# An antibody Fv against the small subunit of exodeoxyribonuclease 7

The surface covered by this binder was largely helical, with a few nonpolar side chains set among many charged and polar ones. It belonged to the target, the small subunit of exodeoxyribonuclease 7 from Bifidobacteriaceae. The binder was an antibody Fv. All structures and outcomes below were computed, and none was tested at the bench.

Target sequence: MSTNTTDNGETVTMKGMTEEDKARVDAMSYEDARDQLAKIVKQLEHGGMSLEDSLRYWQIGEALADRAQALLSEVRSQLDAARDKQQAGAEHAGTQR

Starting design: VH: QVQLVQSGAEVKKPGSSVKVSCKASGGSISDGGVSWVRQAPGQGLEWMGWIVPLLGTTNYAQKFQGRVIITADESSNTAYMELNSLKSEDTAVYYCAKPGGGSGFLFPGGSGSGLPIWGQGTMVTVSS VL: DIVLTQTPLSLPVSLGDQASISCRSSQSLVDDFGRNDLHWYLQKPGQSPKLLIYKASNRVSGVPDRFSGSGSGTDFTLKISRVEAEDLGVYFCSQDDVFPGYTFGAGTKLELK

Predicted complex (target, then binder):
Amino acid sequence: MSTNTTDNGETVTMKGMTEEDKARVDAMSYEDARDQLAKIVKQLEHGGMSLEDSLRYWQIGEALADRAQALLSEVRSQLDAARDKQQAGAEHAGTQR
Amino acid sequence: QVQLVQSGAEVKKPGSSVKVSCKASGGSISDGGVSWVRQAPGQGLEWMGWIVPLLGTTNYAQKFQGRVIITADESSNTAYMELNSLKSEDTAVYYCAKPGGGSGFLFPGGSGSGLPIWGQGTMVTVSS
Amino acid sequence: DIVLTQTPLSLPVSLGDQASISCRSSQSLVDDFGRNDLHWYLQKPGQSPKLLIYKASNRVSGVPDRFSGSGSGTDFTLKISRVEAEDLGVYFCSQDDVFPGYTFGAGTKLELK
Repeated sequence: MSTNTTDNGETVTMKGMTEEDKARVDAMSYEDARDQLAKIVKQLEHGGMSLEDSLRYWQIGEALADRAQALLSEVRSQLDAARDKQQAGAEHAGTQR
Repeated sequence: QVQLVQSGAEVKKPGSSVKVSCKASGGSISDGGVSWVRQAPGQGLEWMGWIVPLLGTTNYAQKFQGRVIITADESSNTAYMELNSLKSEDTAVYYCAKPGGGSGFLFPGGSGSGLPIWGQGTMVTVSS
Repeated sequence: DIVLTQTPLSLPVSLGDQASISCRSSQSLVDDFGRNDLHWYLQKPGQSPKLLIYKASNRVSGVPDRFSGSGSGTDFTLKISRVEAEDLGVYFCSQDDVFPGYTFGAGTKLELK
């Protein structure tokens, strides 16, 4: 069992994302990850958080960004496949563009 | 399906404090944020604040800043709202409410939902 | 802070009437992705609020199709095409896109003439 008690010392052991946090992020849709990331950015911009809370928000924000990028990469692969199929079907017309 | 069950009605004297509980069942209190909303008799809905239970971070409406404390206890699957220095104007029904699953992971108002999940309300009467 | 202004505050109807309720926001509720973070609730006497419409126009599962939401930016409308007895109560609009959290309109009481 680890403790997340803030010690106010100069040497701080930062706790990363828990397995539960990661599981929640891994289940998110692109829109949910994007929306939560936007709200994290707004919270960080407002300030008023401890260093520990800010770093935790940053870590979660990075995980959300990674999740969103992974989902976009999948869509990009699907779009590329659809474009290749369309291109193959259209080349017999002898028209460019 | 998540359900929220609140503690029972309370009668309080001016100057005292009240602490209302909100227990989740059929899901985790930590699955999304928890908002507290009150309604004075015959009046509209007034948002008091929210907590992100996973982080313990809170955001309070300016009107209640300094008087309200919202907490969550993951081990009991329960959120709490404490309102201090009670006045007769604090007589109201107090609700806890949650966003739908997934859409409110850390913050309320994610991609989908508003507040679809509400507790039954707790009447707090402040009488002199 | 965002102010939501509902009109009318009281809407007397006969059963079967069409009803229309307005919510105006002091600021645009369009998020960075083009969606309107405006929601509608019905509260019947003695009950908790019930979410009817989210993101301006999306009906919650189980809400009858006689309810529809529309609008964008600052001006939003909830319509009921044929009012039934179970539709009577107080309707609230709310927003949740702008820090620090939620805002509710003052409510519109839908009641029999």

Binder residues carry the prefix H: (heavy chain) or L: (light chain) and are numbered sequentially along each chain, not by an antibody scheme. Residues without a prefix belong to the target.

In the starting model, CDR-H3 lay across the surface from Arg24 to Gln43, CDR-H2 reached Arg56, Tyr57 and Ile60, and the light chain met Arg34, Asp35, Gln43 and His46. Each round altered the baseline, meaning the best design up to that point.

## Round 1: H:Leu106 to Val

For H:Leu106 to Val, in CDR-H3, the model predicted essentially unaltered binding. Leucine had packed against Ile40 and Ile60 and made a backbone hydrogen bond to Gln36. The shorter valine kept only that bond, while H:Leu54 gained a backbone hydrogen bond to Arg56. Either the lost packing was worth little or the new bond offset it. The baseline stayed as it was.

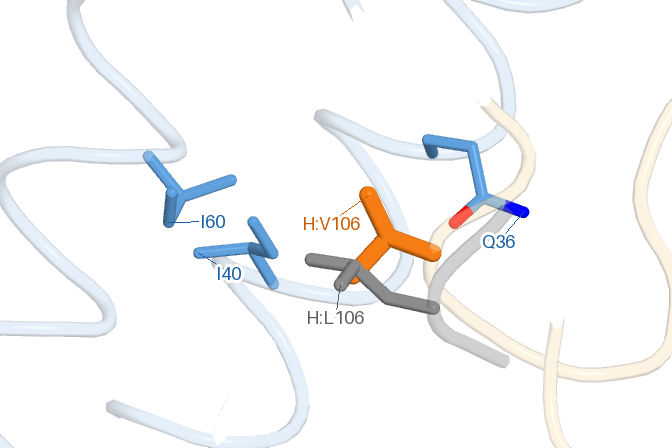
H:Leu106 to Val beside Gln36, Ile40 and Ile60, with the old side chain in gray, the new one in orange and target residues in blue. Only one of the repeated predictions is pictured each time, with dashes for its possible hydrogen bonds; the description keeps to bonds found in a majority of the models.

## Round 2: H:Phe105 to Ser

Predicted affinity improved after H:Phe105 to Ser. The CDR-H3 ring had rested on Arg24, Val25, Met28 and Gln36, whereas serine only grazed Arg24 and Gln36. Meanwhile H:Leu106 gained contact with Met28, and L:Phe99 with Lys42. Removing the ring may have let the neighboring leucine settle more favorably. This design became the baseline.

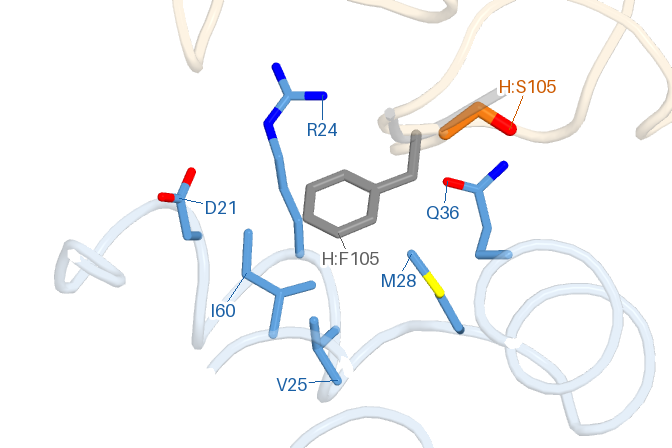
H:Phe105 to Ser, shown with Arg24, Val25, Met28 and Gln36.

## Round 3: L:Phe99 to Lys

With L:Phe99 to Lys, the binder was expected to lose affinity relative to the baseline. This CDR-L3 phenylalanine had lain against Lys42, Gln43 and His46, and the variant could not be placed on the target with confidence. Lysine offered no flat packing face and would have brought positive charge near Lys42, either of which could explain the loss. It was discarded.

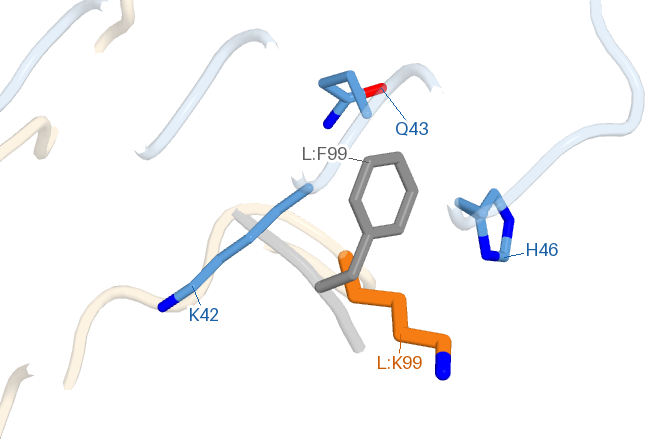
L:Phe99 to Lys, shown with Lys42, Gln43 and His46.

## Round 4: H:Phe107 to Leu

The computed verdict on H:Phe107 to Leu was a probable loss in affinity. In CDR-H3, the phenylalanine had packed on Gln36, Lys39, Ile40 and Tyr57, with a backbone hydrogen bond to Gln36. No reliable binding geometry emerged for leucine. Since both residues are hydrophobic, the size and flatness of the ring probably mattered. Phenylalanine was retained.

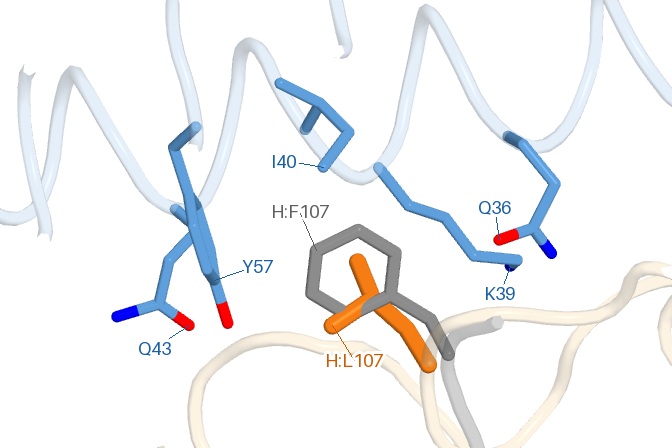
H:Phe107 to Leu, shown with Gln36, Lys39, Ile40 and Tyr57.

## Round 5: H:Gly110 to Ile

For H:Gly110 to Ile, the model predicted severely impaired binding. The CDR-H3 glycine had only brushed Lys39, and the variant's position on the target was uncertain. Isoleucine may have been too bulky for the loop as it then lay, but the contacts did not establish a cause. The substitution was dropped.

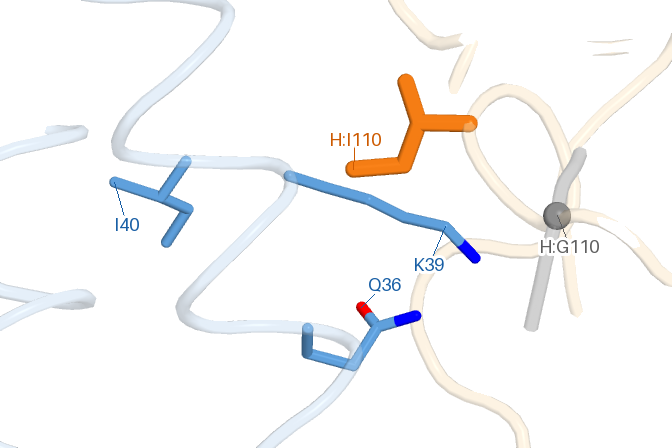
H:Gly110 to Ile, laid onto the earlier design's pose near Gln36, Lys39 and Ile40.

## Round 6: H:Ser105 to His, H:Phe107 to Asp and L:Asp97 to Tyr

Predicted affinity fell sharply after H:Ser105 to His, H:Phe107 to Asp and L:Asp97 to Tyr were made together. The serine had made little contact, but the phenylalanine had packed against the helix around Ile40, and the CDR-L3 aspartate had formed a salt bridge with Lys42. The variant gave no dependable model of the complex. Losing the ring or the charge pair could have been costly, though no single change could be blamed. None was kept.

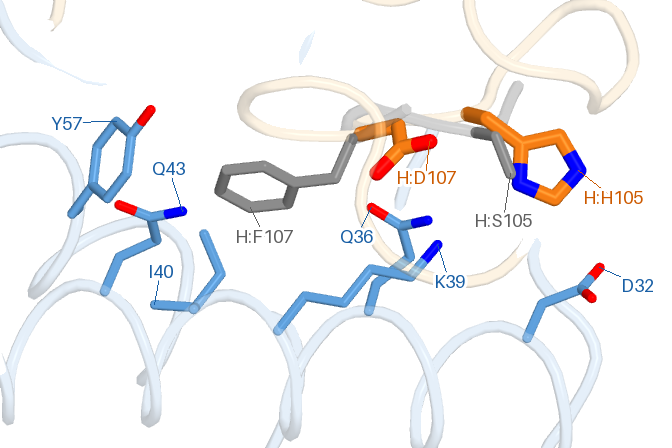
H:Phe107 to Asp and H:Ser105 to His, shown with Asp32, Gln36, Lys39, Ile40 and Tyr57.

## Round 7: H:Asp31 to Ala

With H:Asp31 to Ala, the binder was expected to show lower affinity than the baseline. The CDR-H1 aspartate had formed a salt bridge with Arg24, which a methyl group cannot do. The variant's placement was unresolved, but the missing charge pair was a reasonable explanation. Aspartate stayed.

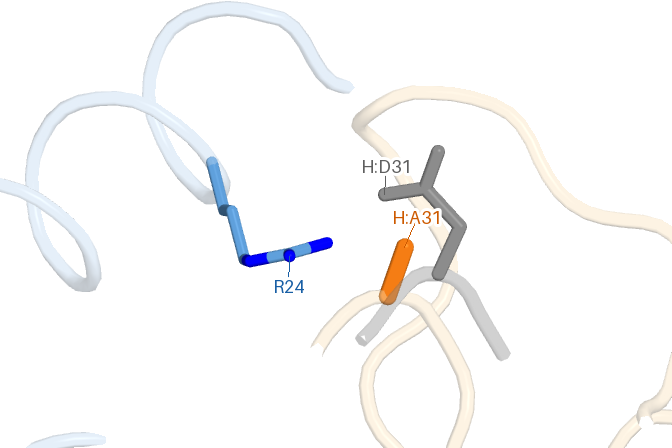
H:Asp31 to Ala, shown with Arg24.

## Round 8: H:Phe107 to Ile

The computed verdict on H:Phe107 to Ile was probably a large loss in affinity. Like leucine, isoleucine yielded no trustworthy pose. Neither aliphatic residue seemed able to replace a ring spanning Gln36, Lys39, Ile40 and Tyr57, and branching next to the backbone may have made isoleucine the poorer fit. The baseline was unchanged.

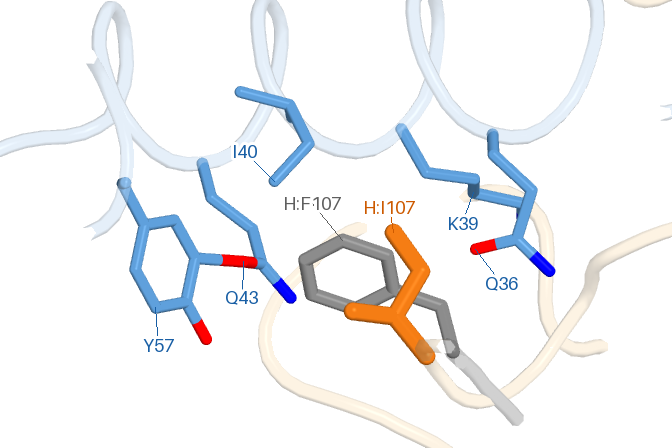
H:Phe107 to Ile, shown with Gln36, Lys39, Ile40 and Tyr57.

## Round 9: H:Leu106 to Phe

For H:Leu106 to Phe, the model predicted improved binding. Leucine had been packing on Met28. The ring also reached Asp21, Arg24, Val25 and Ile60, while preserving the backbone hydrogen bond to Gln36. It appeared to fill a hollow that leucine only partly occupied.

Elsewhere, H:Leu55 lost its packing on Arg56 but gained a backbone hydrogen bond to Tyr57, and H:Phe107 no longer packed on Tyr57. The variant became the baseline.

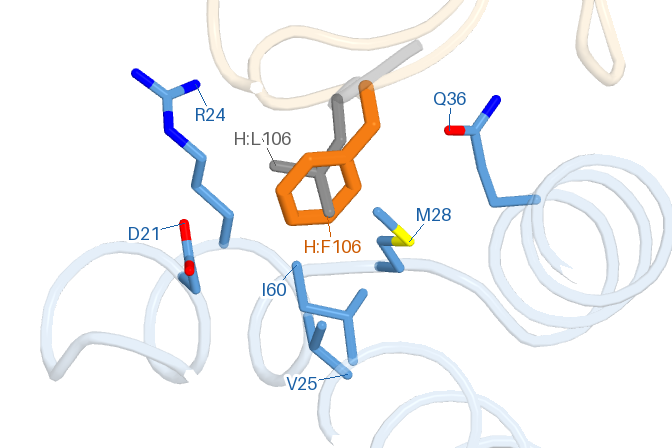
H:Leu106 to Phe, shown with Asp21, Arg24, Val25, Met28 and Ile60.

## Round 10: L:Phe99 to Asn

Predicted affinity declined after L:Phe99 to Asn. Asparagine hydrogen-bonded to Gln43 and still touched His46, but the ring's packing on Lys42 and Gln43 was gone, as was the bond from H:Leu55 to Tyr57. The new polar contact apparently did not repay these losses, so phenylalanine remained.

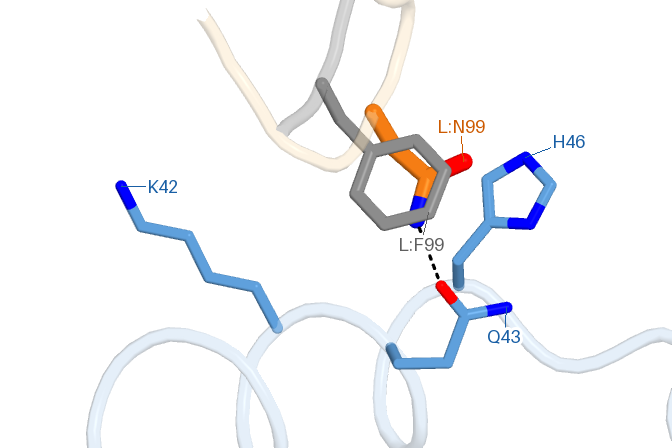
L:Phe99 to Asn, shown with Lys42, Gln43 and His46.

## Round 11: H:Leu54 to Asp

With H:Leu54 to Asp, the binder was expected to fall far below the baseline in affinity. Like leucine, the CDR-H2 aspartate packed on Arg24 and made a backbone hydrogen bond to Arg56, and it added a salt bridge to Arg24. H:Ser105 gained a backbone bond to Arg24 and H:Phe107 regained Tyr57, although H:Leu55 lost its bond to Tyr57.

These mostly favorable contacts did not explain the result. One possibility was the cost of stripping water from a carboxylate where leucine had sat. The substitution was rejected.

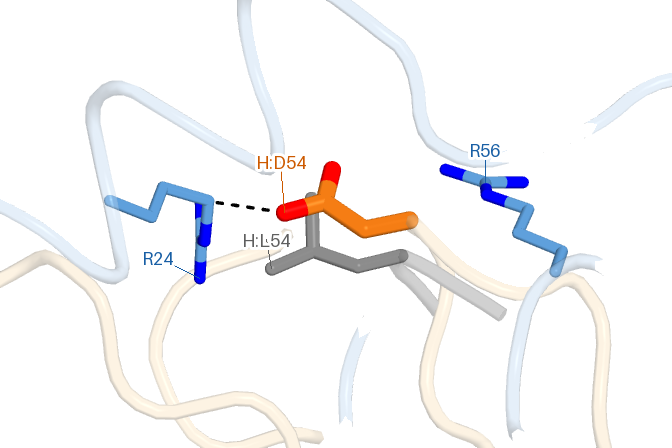
H:Leu54 to Asp, shown with Arg24 and Arg56.

## Round 12: H:Phe106 to Glu

The computed verdict on H:Phe106 to Glu was probably a steep drop in affinity. The model found no convincing arrangement for this variant. Glutamate would have replaced the ring with a charge among Val25, Met28 and Ile60, and near the like-charged Asp21. The nearby Arg24 apparently did not compensate, and the baseline stood.

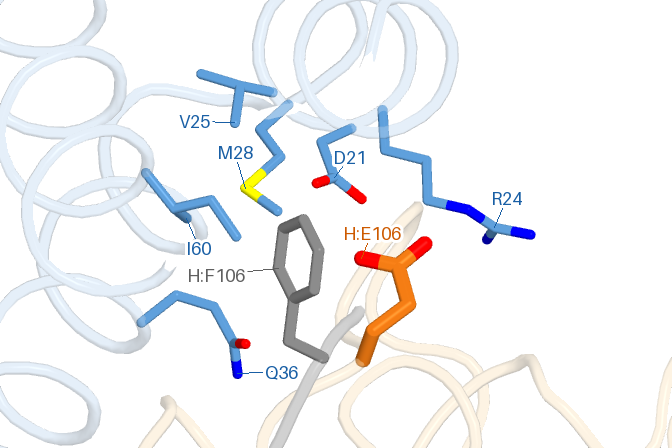
H:Phe106 to Glu, laid onto the earlier design's pose near Asp21, Arg24, Val25, Met28 and Ile60.

## Round 13: L:Phe99 to Gly

For L:Phe99 to Gly, the model predicted impaired binding. Glycine kept no persistent contact with the target, leaving the ring's packing on Lys42, Gln43 and His46 unreplaced, though H:Gly109 gained a backbone hydrogen bond to Lys39. Together with lysine and asparagine, this suggested that the broad ring itself was useful here. Glycine was not adopted.

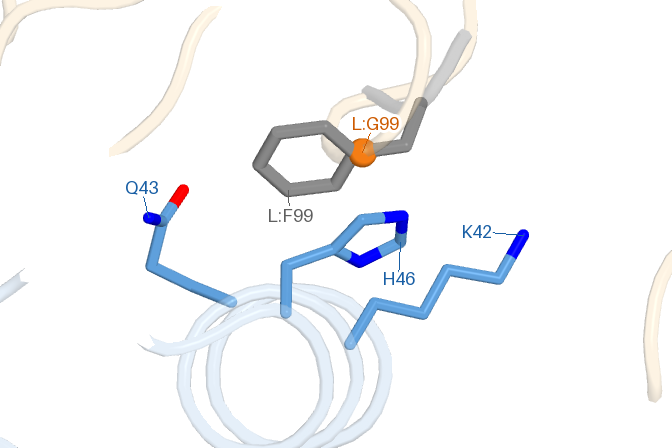
L:Phe99 to Gly, shown with Lys42, Gln43 and His46.

## Round 14: H:Phe106 to Tyr

Predicted affinity rose after H:Phe106 to Tyr. Tyrosine gave up contact with Val25 but kept the packing on Asp21, Arg24, Met28 and Ile60 and the backbone bond to Gln36. It added a hydrogen bond to Asp21, and H:Thr57 gained one to Gln43. A hydroxyl at the ring's tip probably suited a nonpolar hollow with an acidic rim. This became the baseline.

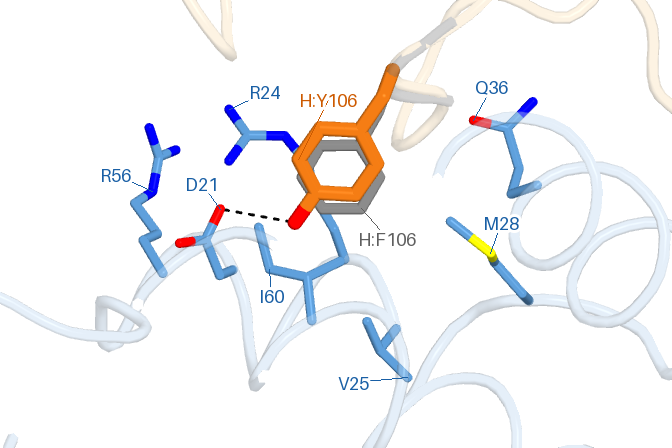
H:Phe106 to Tyr, shown with Asp21, Arg24, Met28, Gln36 and Ile60.

## Round 15: H:Tyr106 to Thr

With H:Tyr106 to Thr, the binder was expected to show much lower affinity than the baseline. Its binding geometry could not be assigned reliably. Threonine also carries a hydroxyl, but was presumably too short to reach Asp21 or to cover Met28 and Ile60 as the ring had. Tyrosine was kept.

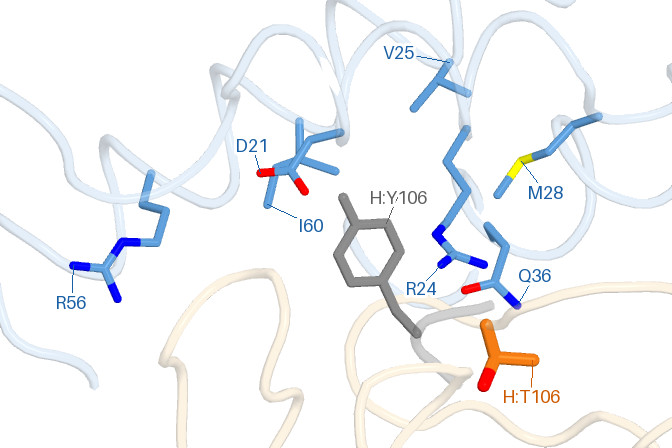
H:Tyr106 to Thr, shown with Asp21, Arg24, Met28 and Ile60.

## Round 16: H:Ser105 to Phe, H:Gly110 to Val and L:Val98 to Leu

The computed verdict on H:Ser105 to Phe, H:Gly110 to Val and L:Val98 to Leu together was a probable gain in affinity. Where serine had skimmed Gln36, phenylalanine packed on Met28, Asp32 and Gln36. Valine packed on Asp35, which glycine had scarcely reached. The CDR-L3 leucine lay against Lys39 like its predecessor, and H:Pro108 gained a backbone hydrogen bond to Gln36.

The restored H:Phe105 now met Asp32 rather than Arg24 and Val25, perhaps because H:Tyr106 occupied part of its former site. No individual substitution could be credited, and all were carried forward.

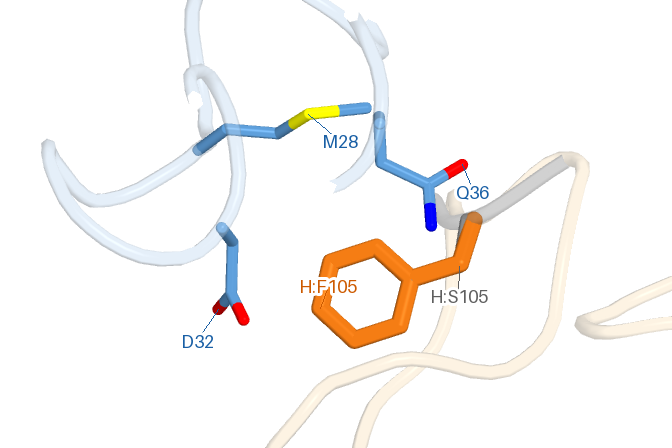
H:Ser105 to Phe, shown with Met28, Asp32 and Gln36.

## The final design

The design from round 16 was the best overall, with a confidently modelled interface and predicted binding far better than at the start. It differed from the starting design by H:Leu106 to Tyr, H:Gly110 to Val and L:Val98 to Leu.

Final design: VH: QVQLVQSGAEVKKPGSSVKVSCKASGGSISDGGVSWVRQAPGQGLEWMGWIVPLLGTTNYAQKFQGRVIITADESSNTAYMELNSLKSEDTAVYYCAKPGGGSGFYFPGVSGSGLPIWGQGTMVTVSS VL: DIVLTQTPLSLPVSLGDQASISCRSSQSLVDDFGRNDLHWYLQKPGQSPKLLIYKASNRVSGVPDRFSGSGSGTDFTLKISRVEAEDLGVYFCSQDDLFPGYTFGAGTKLELK

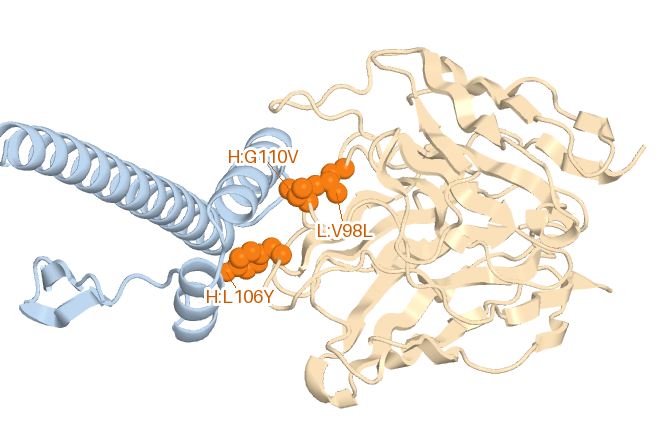
The whole final complex, with the target in pale blue, the binder in pale orange and side chains that differ from the start as orange spheres.

## What this target wanted from a binder

The predictions favored an interface carried by aromatic side chains. H:106 did best with a ring against Arg24, Met28 and Ile60, preferably tyrosine, which could also bond to Asp21. Phenylalanine was preferred at H:107, against Gln36, Lys39 and Ile40, and at L:99, against Lys42, Gln43 and His46. CDR-H3 backbone hydrogen bonds to Gln36 and Lys39 supported this packing.

Around that core, the models favored leucine over aspartate at H:54, and aspartate over alanine at H:31, although the H:31 salt bridge was not among the final contacts. L:Arg35 paired with Asp35 and L:Asp97 with Lys42, but neither was varied alone. H:105 appeared to depend on its neighbors, and valine at H:110 was supported only in combination, whereas isoleucine alone fared very poorly.

The predictions argued against glutamate or threonine at H:106, aliphatic replacements at H:107, and trading nonpolar packing at H:54 or L:99 for a salt bridge or hydrogen bond.